Improving a minibinder against an AMP-binding protein

The target is an AMP-binding protein from Gammaproteobacteria, possibly a single domain of it.

Target sequence: DAIALCLGDQSISYAELNRQANRLAHHLIGQGIGPEVLVGVAVERSFDMVVSLLAVLKAGGAYVPLDPQYPRERLLHMLEDSGVRLVLTQSHVAMPLPEGMATVDLADALLALCPESDPQVTVFPQNLA

Starting binder: SRNYRRSASEDRNGRRLEARIEGDRMIATLDGRPLLVQRDTPLSPDAPITDDVEIALVDLSASGKRALIIATNRKTNELLIYSARPQ

Computed backbone of the complex, before any changes:
Amino acid sequence: DAIALCLGDQSISYAELNRQANRLAHHLIGQGIGPEVLVGVAVERSFDMVVSLLAVLKAGGAYVPLDPQYPRERLLHMLEDSGVRLVLTQSHVAMPLPEGMATVDLADALLALCPESDPQVTVFPQNLA
Amino acid sequence: SRNYRRSASEDRNGRRLEARIEGDRMIATLDGRPLLVQRDTPLSPDAPITDDVEIALVDLSASGKRALIIATNRKTNELLIYSARPQ
Repeated sequence: DAIALCLGDQSISYAELNRQANRLAHHLIGQGIGPEVLVGVAVERSFDMVVSLLAVLKAGGAYVPLDPQYPRERLLHMLEDSGVRLVLTQSHVAMPLPEGMATVDLADALLALCPESDPQVTVFPQNLA
Repeated sequence: SRNYRRSASEDRNGRRLEARIEGDRMIATLDGRPLLVQRDTPLSPDAPITDDVEIALVDLSASGKRALIIATNRKTNELLIYSARPQ
């Protein structure tokens, strides 16, 4: 369908972005992500990064960007101070994480089992403010 | 007709998020109310907004407390990412 993004020689449509983001969002909701829950994003600049950001928003959460090239101490402080509940990762990106930090690998085959439909997140009036 | 320097989305609750480029600034509103727009420098280079920058998409979080604006520079293929939130 209509092209949303071009990065180098690669492009992705709005429909494909939406499908991939919906699958990840459903998985995140199943992990307890919802309104105001913080998710770390440790993903290379790519279509997968955009999918990750959209998925967190679709789940109702808030993302915390994590550049793997930041000094280790800075990354650990950001994670410890922020209250991040889990981190989205890629297996080829080395990221220093606190012990016991929950992670979701974007290449996880189980994501393909998640629905492509727009997630339905219940938002109470106090969450809309 | 399409305007690559403006973009809008409407969520299932009828909330309307709009973004536009004015000069070298990214501007966003939610239901007409101005949002605080920040460049997500960890996620994108600190590149200026030039005439080659186009808004690809805007999206409001399900909670309504966070907005995402994604733009690209058509000449450099740089990805420019902004977050926005109510003041």

Every structure and outcome here is a computed prediction, not a measurement.

1. Problem: May I ask whether the swap L79K is bad news for predicted binding? Solution: Yes, very bad news. Binder Leu79, on strand 7, only grazes target Leu5, Leu7, Met49 and Val50, yet with lysine no reliable pose emerges. This greasy patch probably cannot accommodate a charge. The starting design remains the template, the best so far.

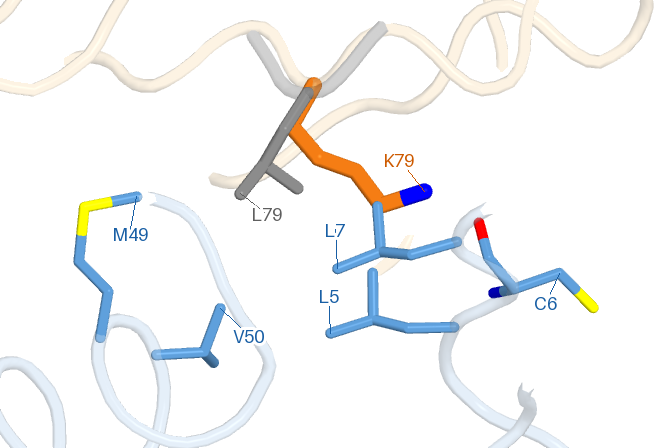
L79K laid onto the earlier pose near target Leu5, Leu7, Met49 and Val50, with the old side chain gray, the new one orange and the target blue. Here and below, any dashes link polar atoms that lie close in one sampled model; the discussion ignores those that don't recur across predictions.

2. Problem: Tell me what N77E does to predicted affinity. Solution: It raises it. Binder Asn77, on strand 7, brushes target Cys6, Leu7 and Gly8, while glutamate hydrogen-bonds to the Gly8 backbone. Its longer reach plausibly makes a loose contact specific. This variant becomes the template.

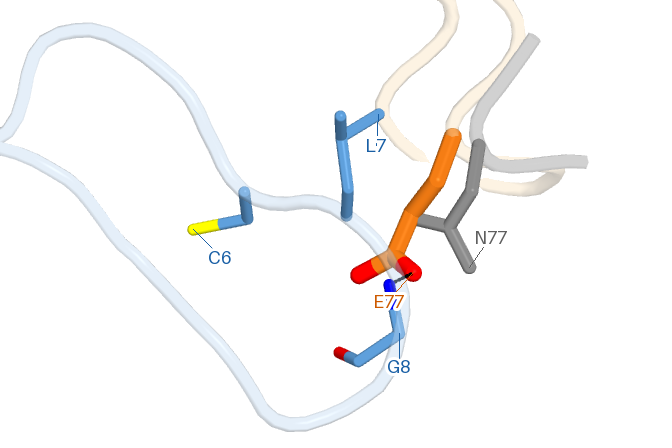
N77E beside target Cys6, Leu7 and Gly8.

3. Problem: What would you expect L57W with A62K to do to binding strength? Solution: Probably weaken it greatly. Binder Leu57, on strand 5, lightly touches target Tyr14, Leu17 and Leu54. The binder's loop residue Ala62 rests on target Val121 and shares a backbone hydrogen bond with target Leu57. The variant finds no dependable pose. Either larger side chain could be responsible, and both are dropped.

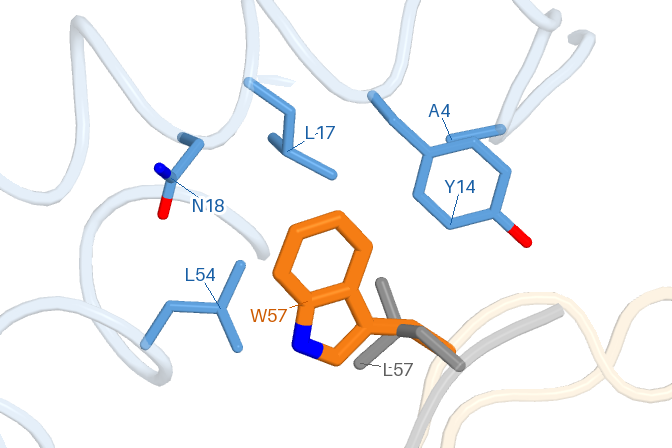
L57W near target Tyr14, Leu17 and Leu54.

4. Problem: I'm deciding whether to order the T72M variant. Is it predicted to bind better or worse than the template? Solution: Far worse, so the template stays. Binder Thr72, on strand 6, skims target Leu5, and methionine packs against Leu5, Cys6 and Leu7. However, the binder loses the Ala62 backbone bond and its contacts with target Arg45 and Gln120. The longer side chain may lever it out of position.

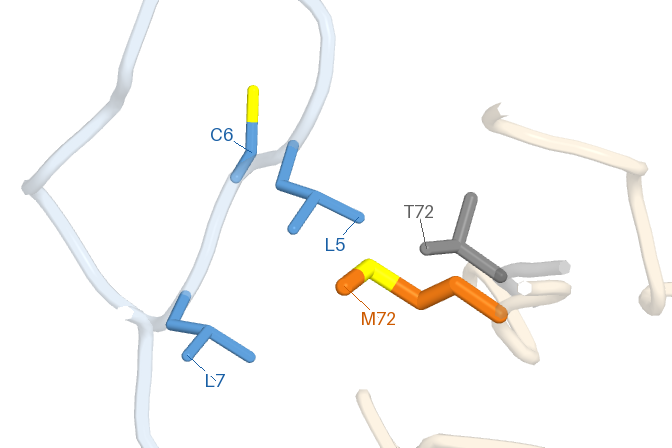
T72M beside target Leu5, Cys6 and Leu7.

5. Problem: Determine whether predicted binding rises after L57M. Solution: No, it falls. Methionine presses on target Tyr14, Leu17 and Leu54, which leucine only brushes, but the same distant contacts vanish as in round 4. Closer local packing seems to come at the expense of the overall fit. The template keeps leucine.

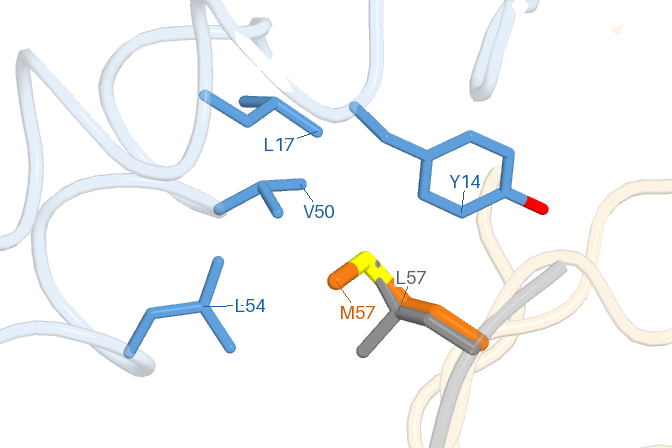
L57M near target Tyr14, Leu17 and Leu54.

6. Problem: Is A62W bad news for predicted binding? Solution: Yes, it is. Tryptophan lies against target Pro35 and Gly60, giving up alanine's contact with Val121 and backbone bond to target Leu57. Binder Asp40 and Leu43 also stop packing on target Tyr63. Despite some gains elsewhere, the ring probably displaces the loop, and alanine stays.

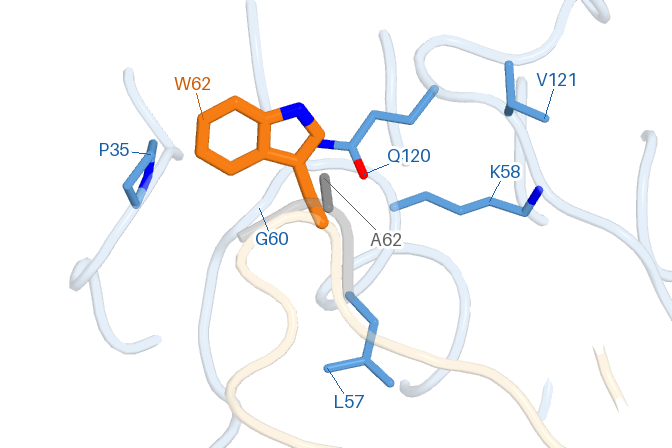
A62W near target Pro35, Leu57, Gly60 and Val121.

7. Problem: Tell me what E10F with D59H does to predicted affinity. Solution: It raises it. On binder strand 5, Asp59 packs only against target Leu54, whereas histidine also covers Leu57 and Lys58. A ring plausibly suits this largely nonpolar helix face better than a carboxylate. Position 10, on strand 1, has no lasting target contact either way, but this round cannot separate the swaps. Both enter the template.

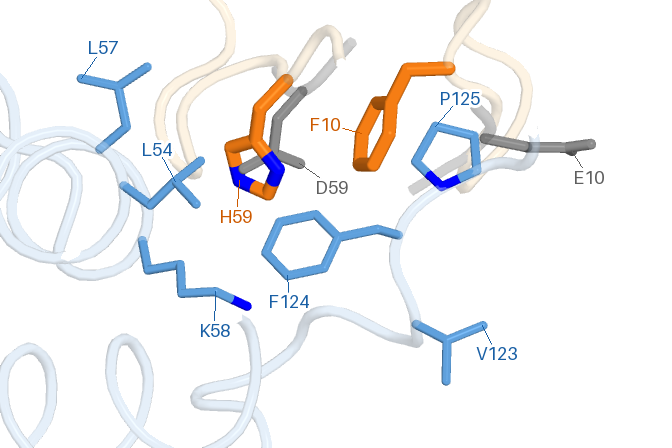
D59H and E10F, with target Leu54, Leu57, Lys58 and Phe124.

8. Problem: What would you expect H59N with S83R to do to binding strength? Solution: Probably nothing. Asparagine keeps target Leu54 but lets go of Leu57 and Lys58. On binder strand 7, arginine lies along target Tyr63 and Pro65, where serine only grazes Tyr63. Loss and gain may cancel, and the template is unchanged.

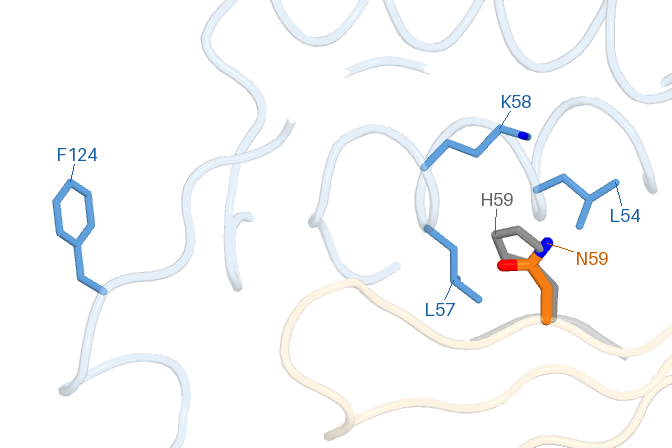
H59N near target Leu54, Leu57 and Lys58.

9. Problem: Before I order L43Y with T72S, is it predicted to bind better or worse than the template? Solution: Neither, about the same. Binder Leu43, in a loop, here just touches target Arg45 and Asp67. Tyrosine packs against target Val41, Met49, Leu53, Tyr63 and Pro65 and hydrogen-bonds to the Val41 and Leu66 backbones. Serine, like threonine, skims target Leu5. Binder Ser61 and Leu68 lose target Leu57, perhaps offsetting the gains. Neither swap is kept.

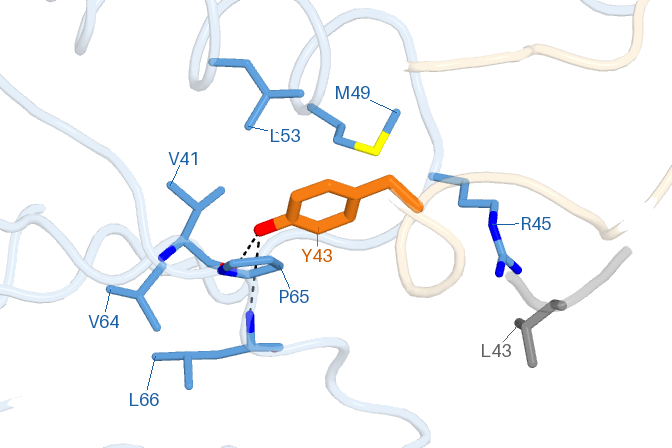
L43Y, with the old binder laid onto the new pose, near target Val41, Met49, Leu53, Pro65 and Leu66.

10. Problem: Determine whether predicted binding rises after K65L. Solution: No, it stays flat. Lysine and leucine in this binder loop both rest against target Glu36, suggesting that the charge contributes little here. The template keeps lysine.

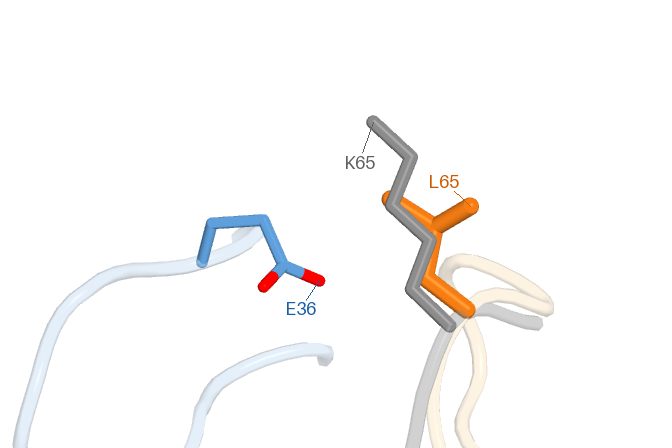
K65L beside target Glu36.

11. Problem: Would D40P with S63D be bad news for predicted binding? Solution: No, it's good news. Both sit in binder loops, where Asp40 hydrogen-bonds to target Tyr63 and Ser63 to target Glu36. Those bonds go, as does binder Arg66's salt bridge to Glu36. Proline merely brushes target Pro65, and the new aspartate Val123, Asn127 and Leu128. Meanwhile binder Thr72 and Leu79 settle onto target Leu5, and binder Arg74 onto Cys6. The benefit may come from this reseating, and both swaps join the template.

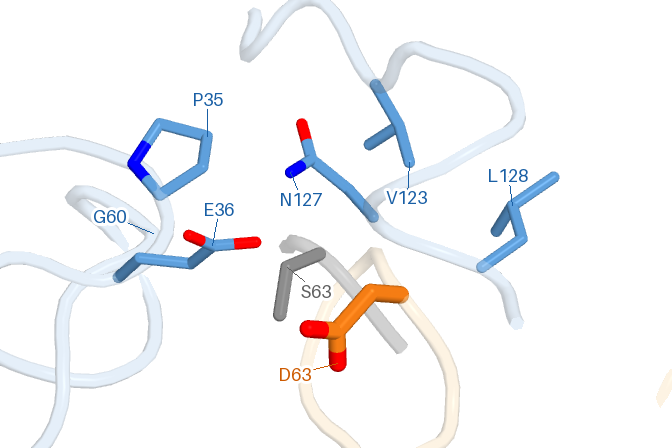
S63D near target Glu36, Val123, Asn127 and Leu128.

12. Problem: Tell me what L57R does to predicted affinity. Solution: It lowers it. Arginine packs on target Leu54 as leucine does, but brings its positive charge near target Lys58. Repulsion may contribute, and binder Thr72 and Arg74 lose their newly gained contacts. Leucine stays.

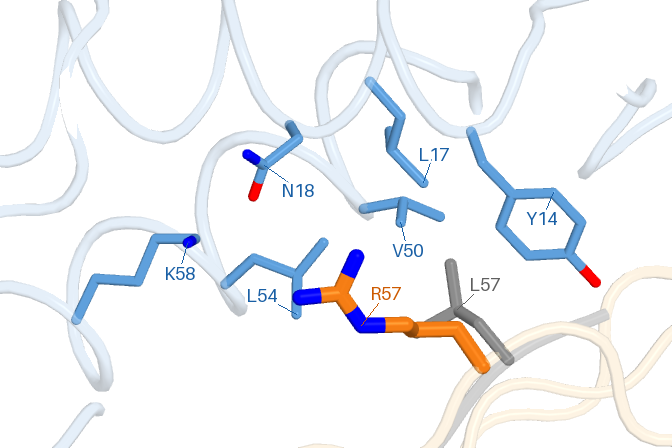
L57R near target Leu54 and Lys58.

13. Problem: What would you expect H59K with A62Y to do to binding strength? Solution: Probably weaken it. Lysine retains only target Leu54 from histidine's packing and sits close to the like-charged Lys58. Tyrosine spreads over target Lys58, Gly60, Val121 and Val123, where alanine just grazes Val123, while binder Pro42 loses its backbone bond to target Arg45. Charge, bulk or both could be responsible. The template stands.

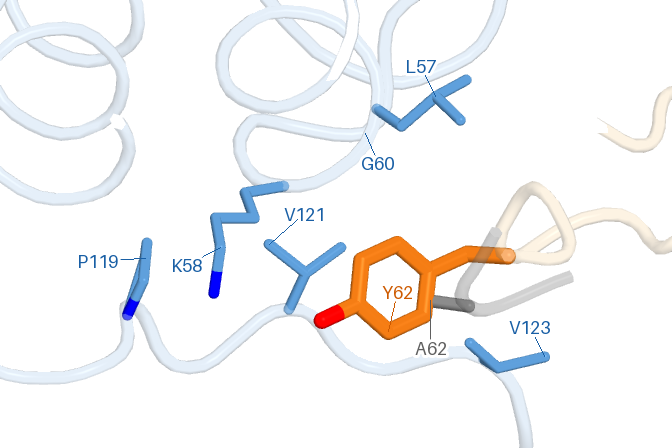
A62Y near target Lys58, Gly60, Val121 and Val123.

14. Problem: I'm considering D63Y with I81E. Is it predicted to bind better or worse than the template? Solution: Worse, so neither is kept. Unlike the loosely placed aspartate, tyrosine packs against target Pro35, Gly60, Val121, Val123 and Asn127 and bonds to the Thr122 backbone. On binder strand 7, Ile81 covers target Met49 and Leu53; glutamate keeps Leu53 and hydrogen-bonds to target Tyr63 but leaves Met49. Burying a charge may be the cost, though neither swap is tested alone.

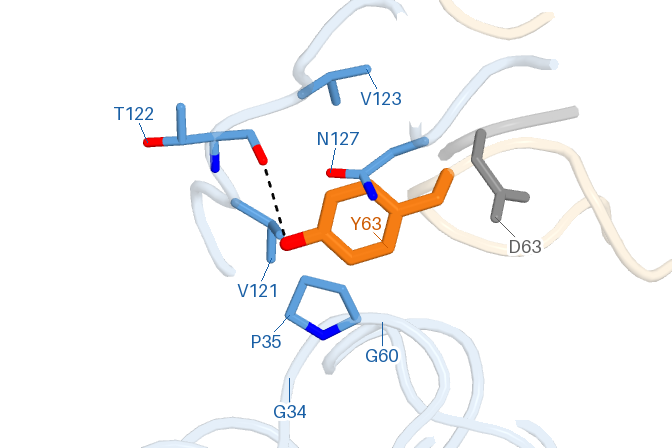
D63Y near target Pro35, Gly60, Val121, Thr122, Val123 and Asn127.

15. Problem: Determine whether predicted binding rises after L68F with I81M. Solution: No, it falls sharply. On binder strand 6, phenylalanine meets target Leu53, Leu54 and Leu57 just as leucine does, and methionine keeps isoleucine's Met49 and Leu53. Peripheral contacts with target Cys6, Arg45 and Ala62 slip, but the contacts hardly explain so large a drop. Side-chain shape may matter in this core, and the template stays.

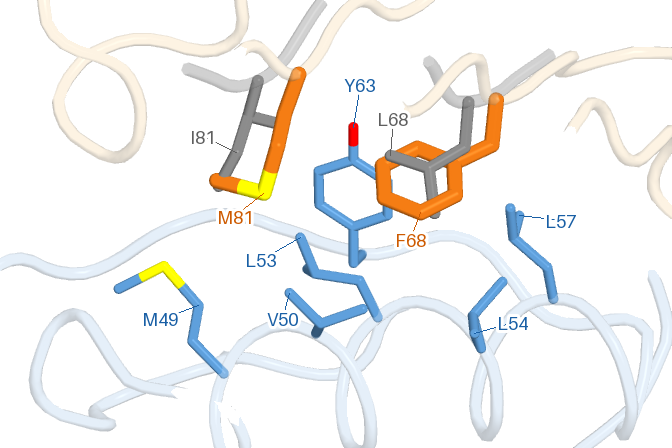
L68F and I81M against target Met49, Leu53, Leu54 and Leu57.

16. Problem: May I ask whether R5L with D63S is bad news for predicted binding? Solution: Yes, it is. The binder's loop residue Arg5 hydrogen-bonds to target Tyr14 and the Ala4 backbone, while leucine holds no steady contact. Serine packs on target Val123, which aspartate only brushes, and binder Arg66 regains its salt bridge to target Glu36. Losing arginine's bonds is a plausible cause, but the swaps are not separated. Both are dropped.

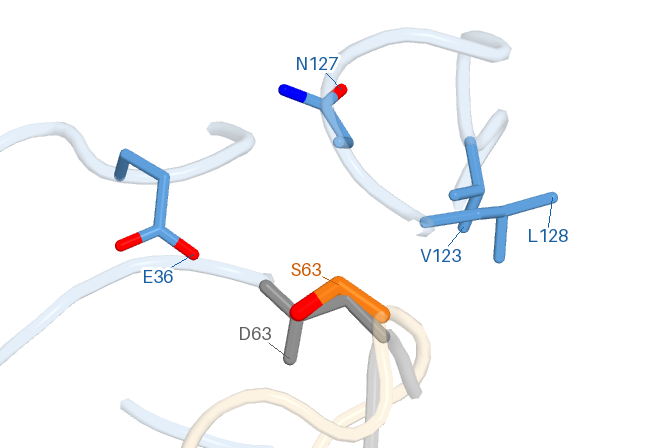
D63S near target Glu36, Val123, Asn127 and Leu128.

17. Problem: Tell me what S83F does to predicted affinity. Solution: It lowers it. Binder Ser83 now hydrogen-bonds to target Tyr63. Phenylalanine trades that bond for packing on Tyr63 and Leu53, and binder Leu68 loses target Leu57. Since arginine is tolerated in round 8, the trouble may be a rigid, nonpolar ring rather than size alone. Serine stays.

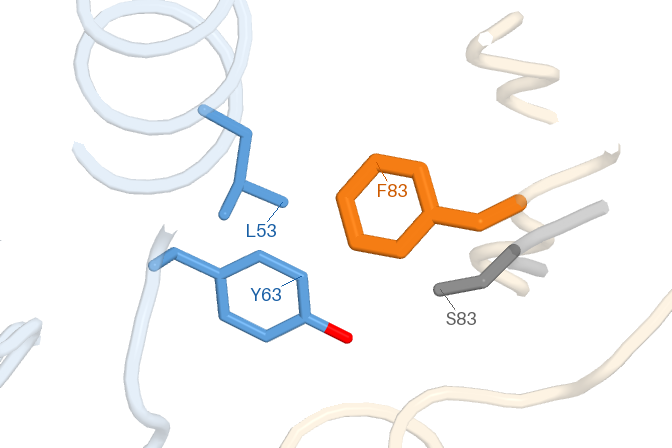
S83F beside target Leu53 and Tyr63.

18. Problem: What would you expect R66V to do to binding strength? Solution: Probably nothing. Binder Arg66, on strand 6, bonds to the backbone of target Gly61 and rests on target Ala62, while valine makes no lasting contact. These interactions appear dispensable, but with no gain the template keeps arginine.

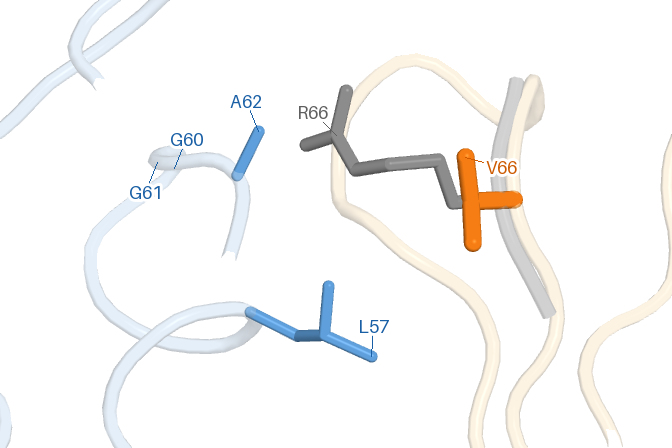
R66V near target Gly61 and Ala62.

19. Problem: Before I order A56W, is it predicted to bind better or worse than the template? Solution: Worse. Binder Ala56, on strand 5, touches target Leu5 and hydrogen-bonds through its backbone to Tyr14. Tryptophan packs against target Ala4, Leu5 and Leu17 but loses that bond, and binder Arg74 leaves target Cys6. The ring probably holds the strand too far away, so alanine stays.

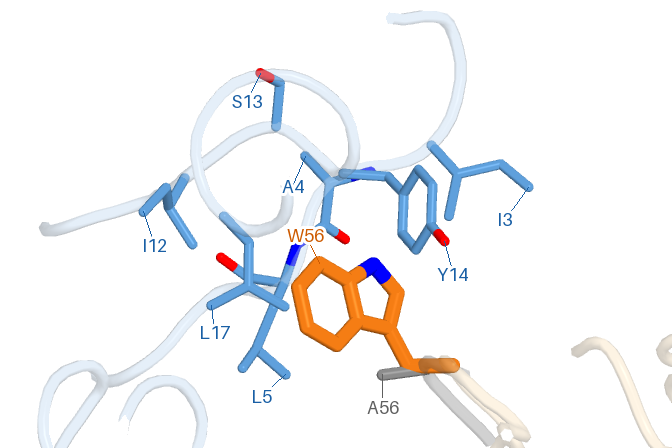
A56W near target Ala4, Leu5, Tyr14 and Leu17.

The best design is the template from round 11, carrying E10F, D40P, D59H, S63D and N77E. It has a confidently modelled interface and is predicted to bind far better than the start.

Final binder: SRNYRRSASFDRNGRRLEARIEGDRMIATLDGRPLLVQRPTPLSPDAPITDDVEIALVHLSADGKRALIIATNRKTEELLIYSARPQ

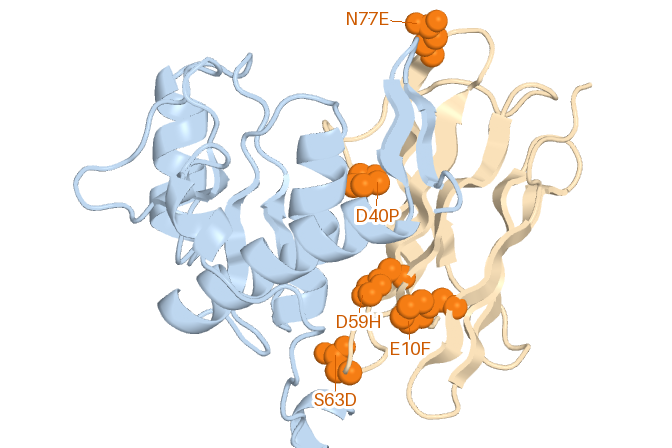
The final complex, with the target pale blue, the binder pale orange and side chains that differ from the start as orange spheres.

The predictions favor an aliphatic binder core, with Leu43, Leu57, Leu68, Ile70, Leu79 and Ile81 covering target Met49, Val50, Leu53, Leu54 and Leu57. Around it, they favor histidine at binder position 59 against the helix bearing Lys58, glutamate at 77 beside target Gly8, and small residues at 56, 62 and 72. The favored design also hydrogen-bonds through Arg5 and the Ala56 backbone to target Tyr14, through Ser83 to target Tyr63, and through the backbone of its Pro42 loop to target Arg45. Pro40 and Asp63 help as a pair, while binder positions 65 and 66 tolerate change.

The predictions disfavor charge on the greasy patch, positive side chains near target Lys58, and reshaping the core at 68 and 81 together. They also discourage adding bulk merely to touch more of the target, since local gains often come with losses elsewhere.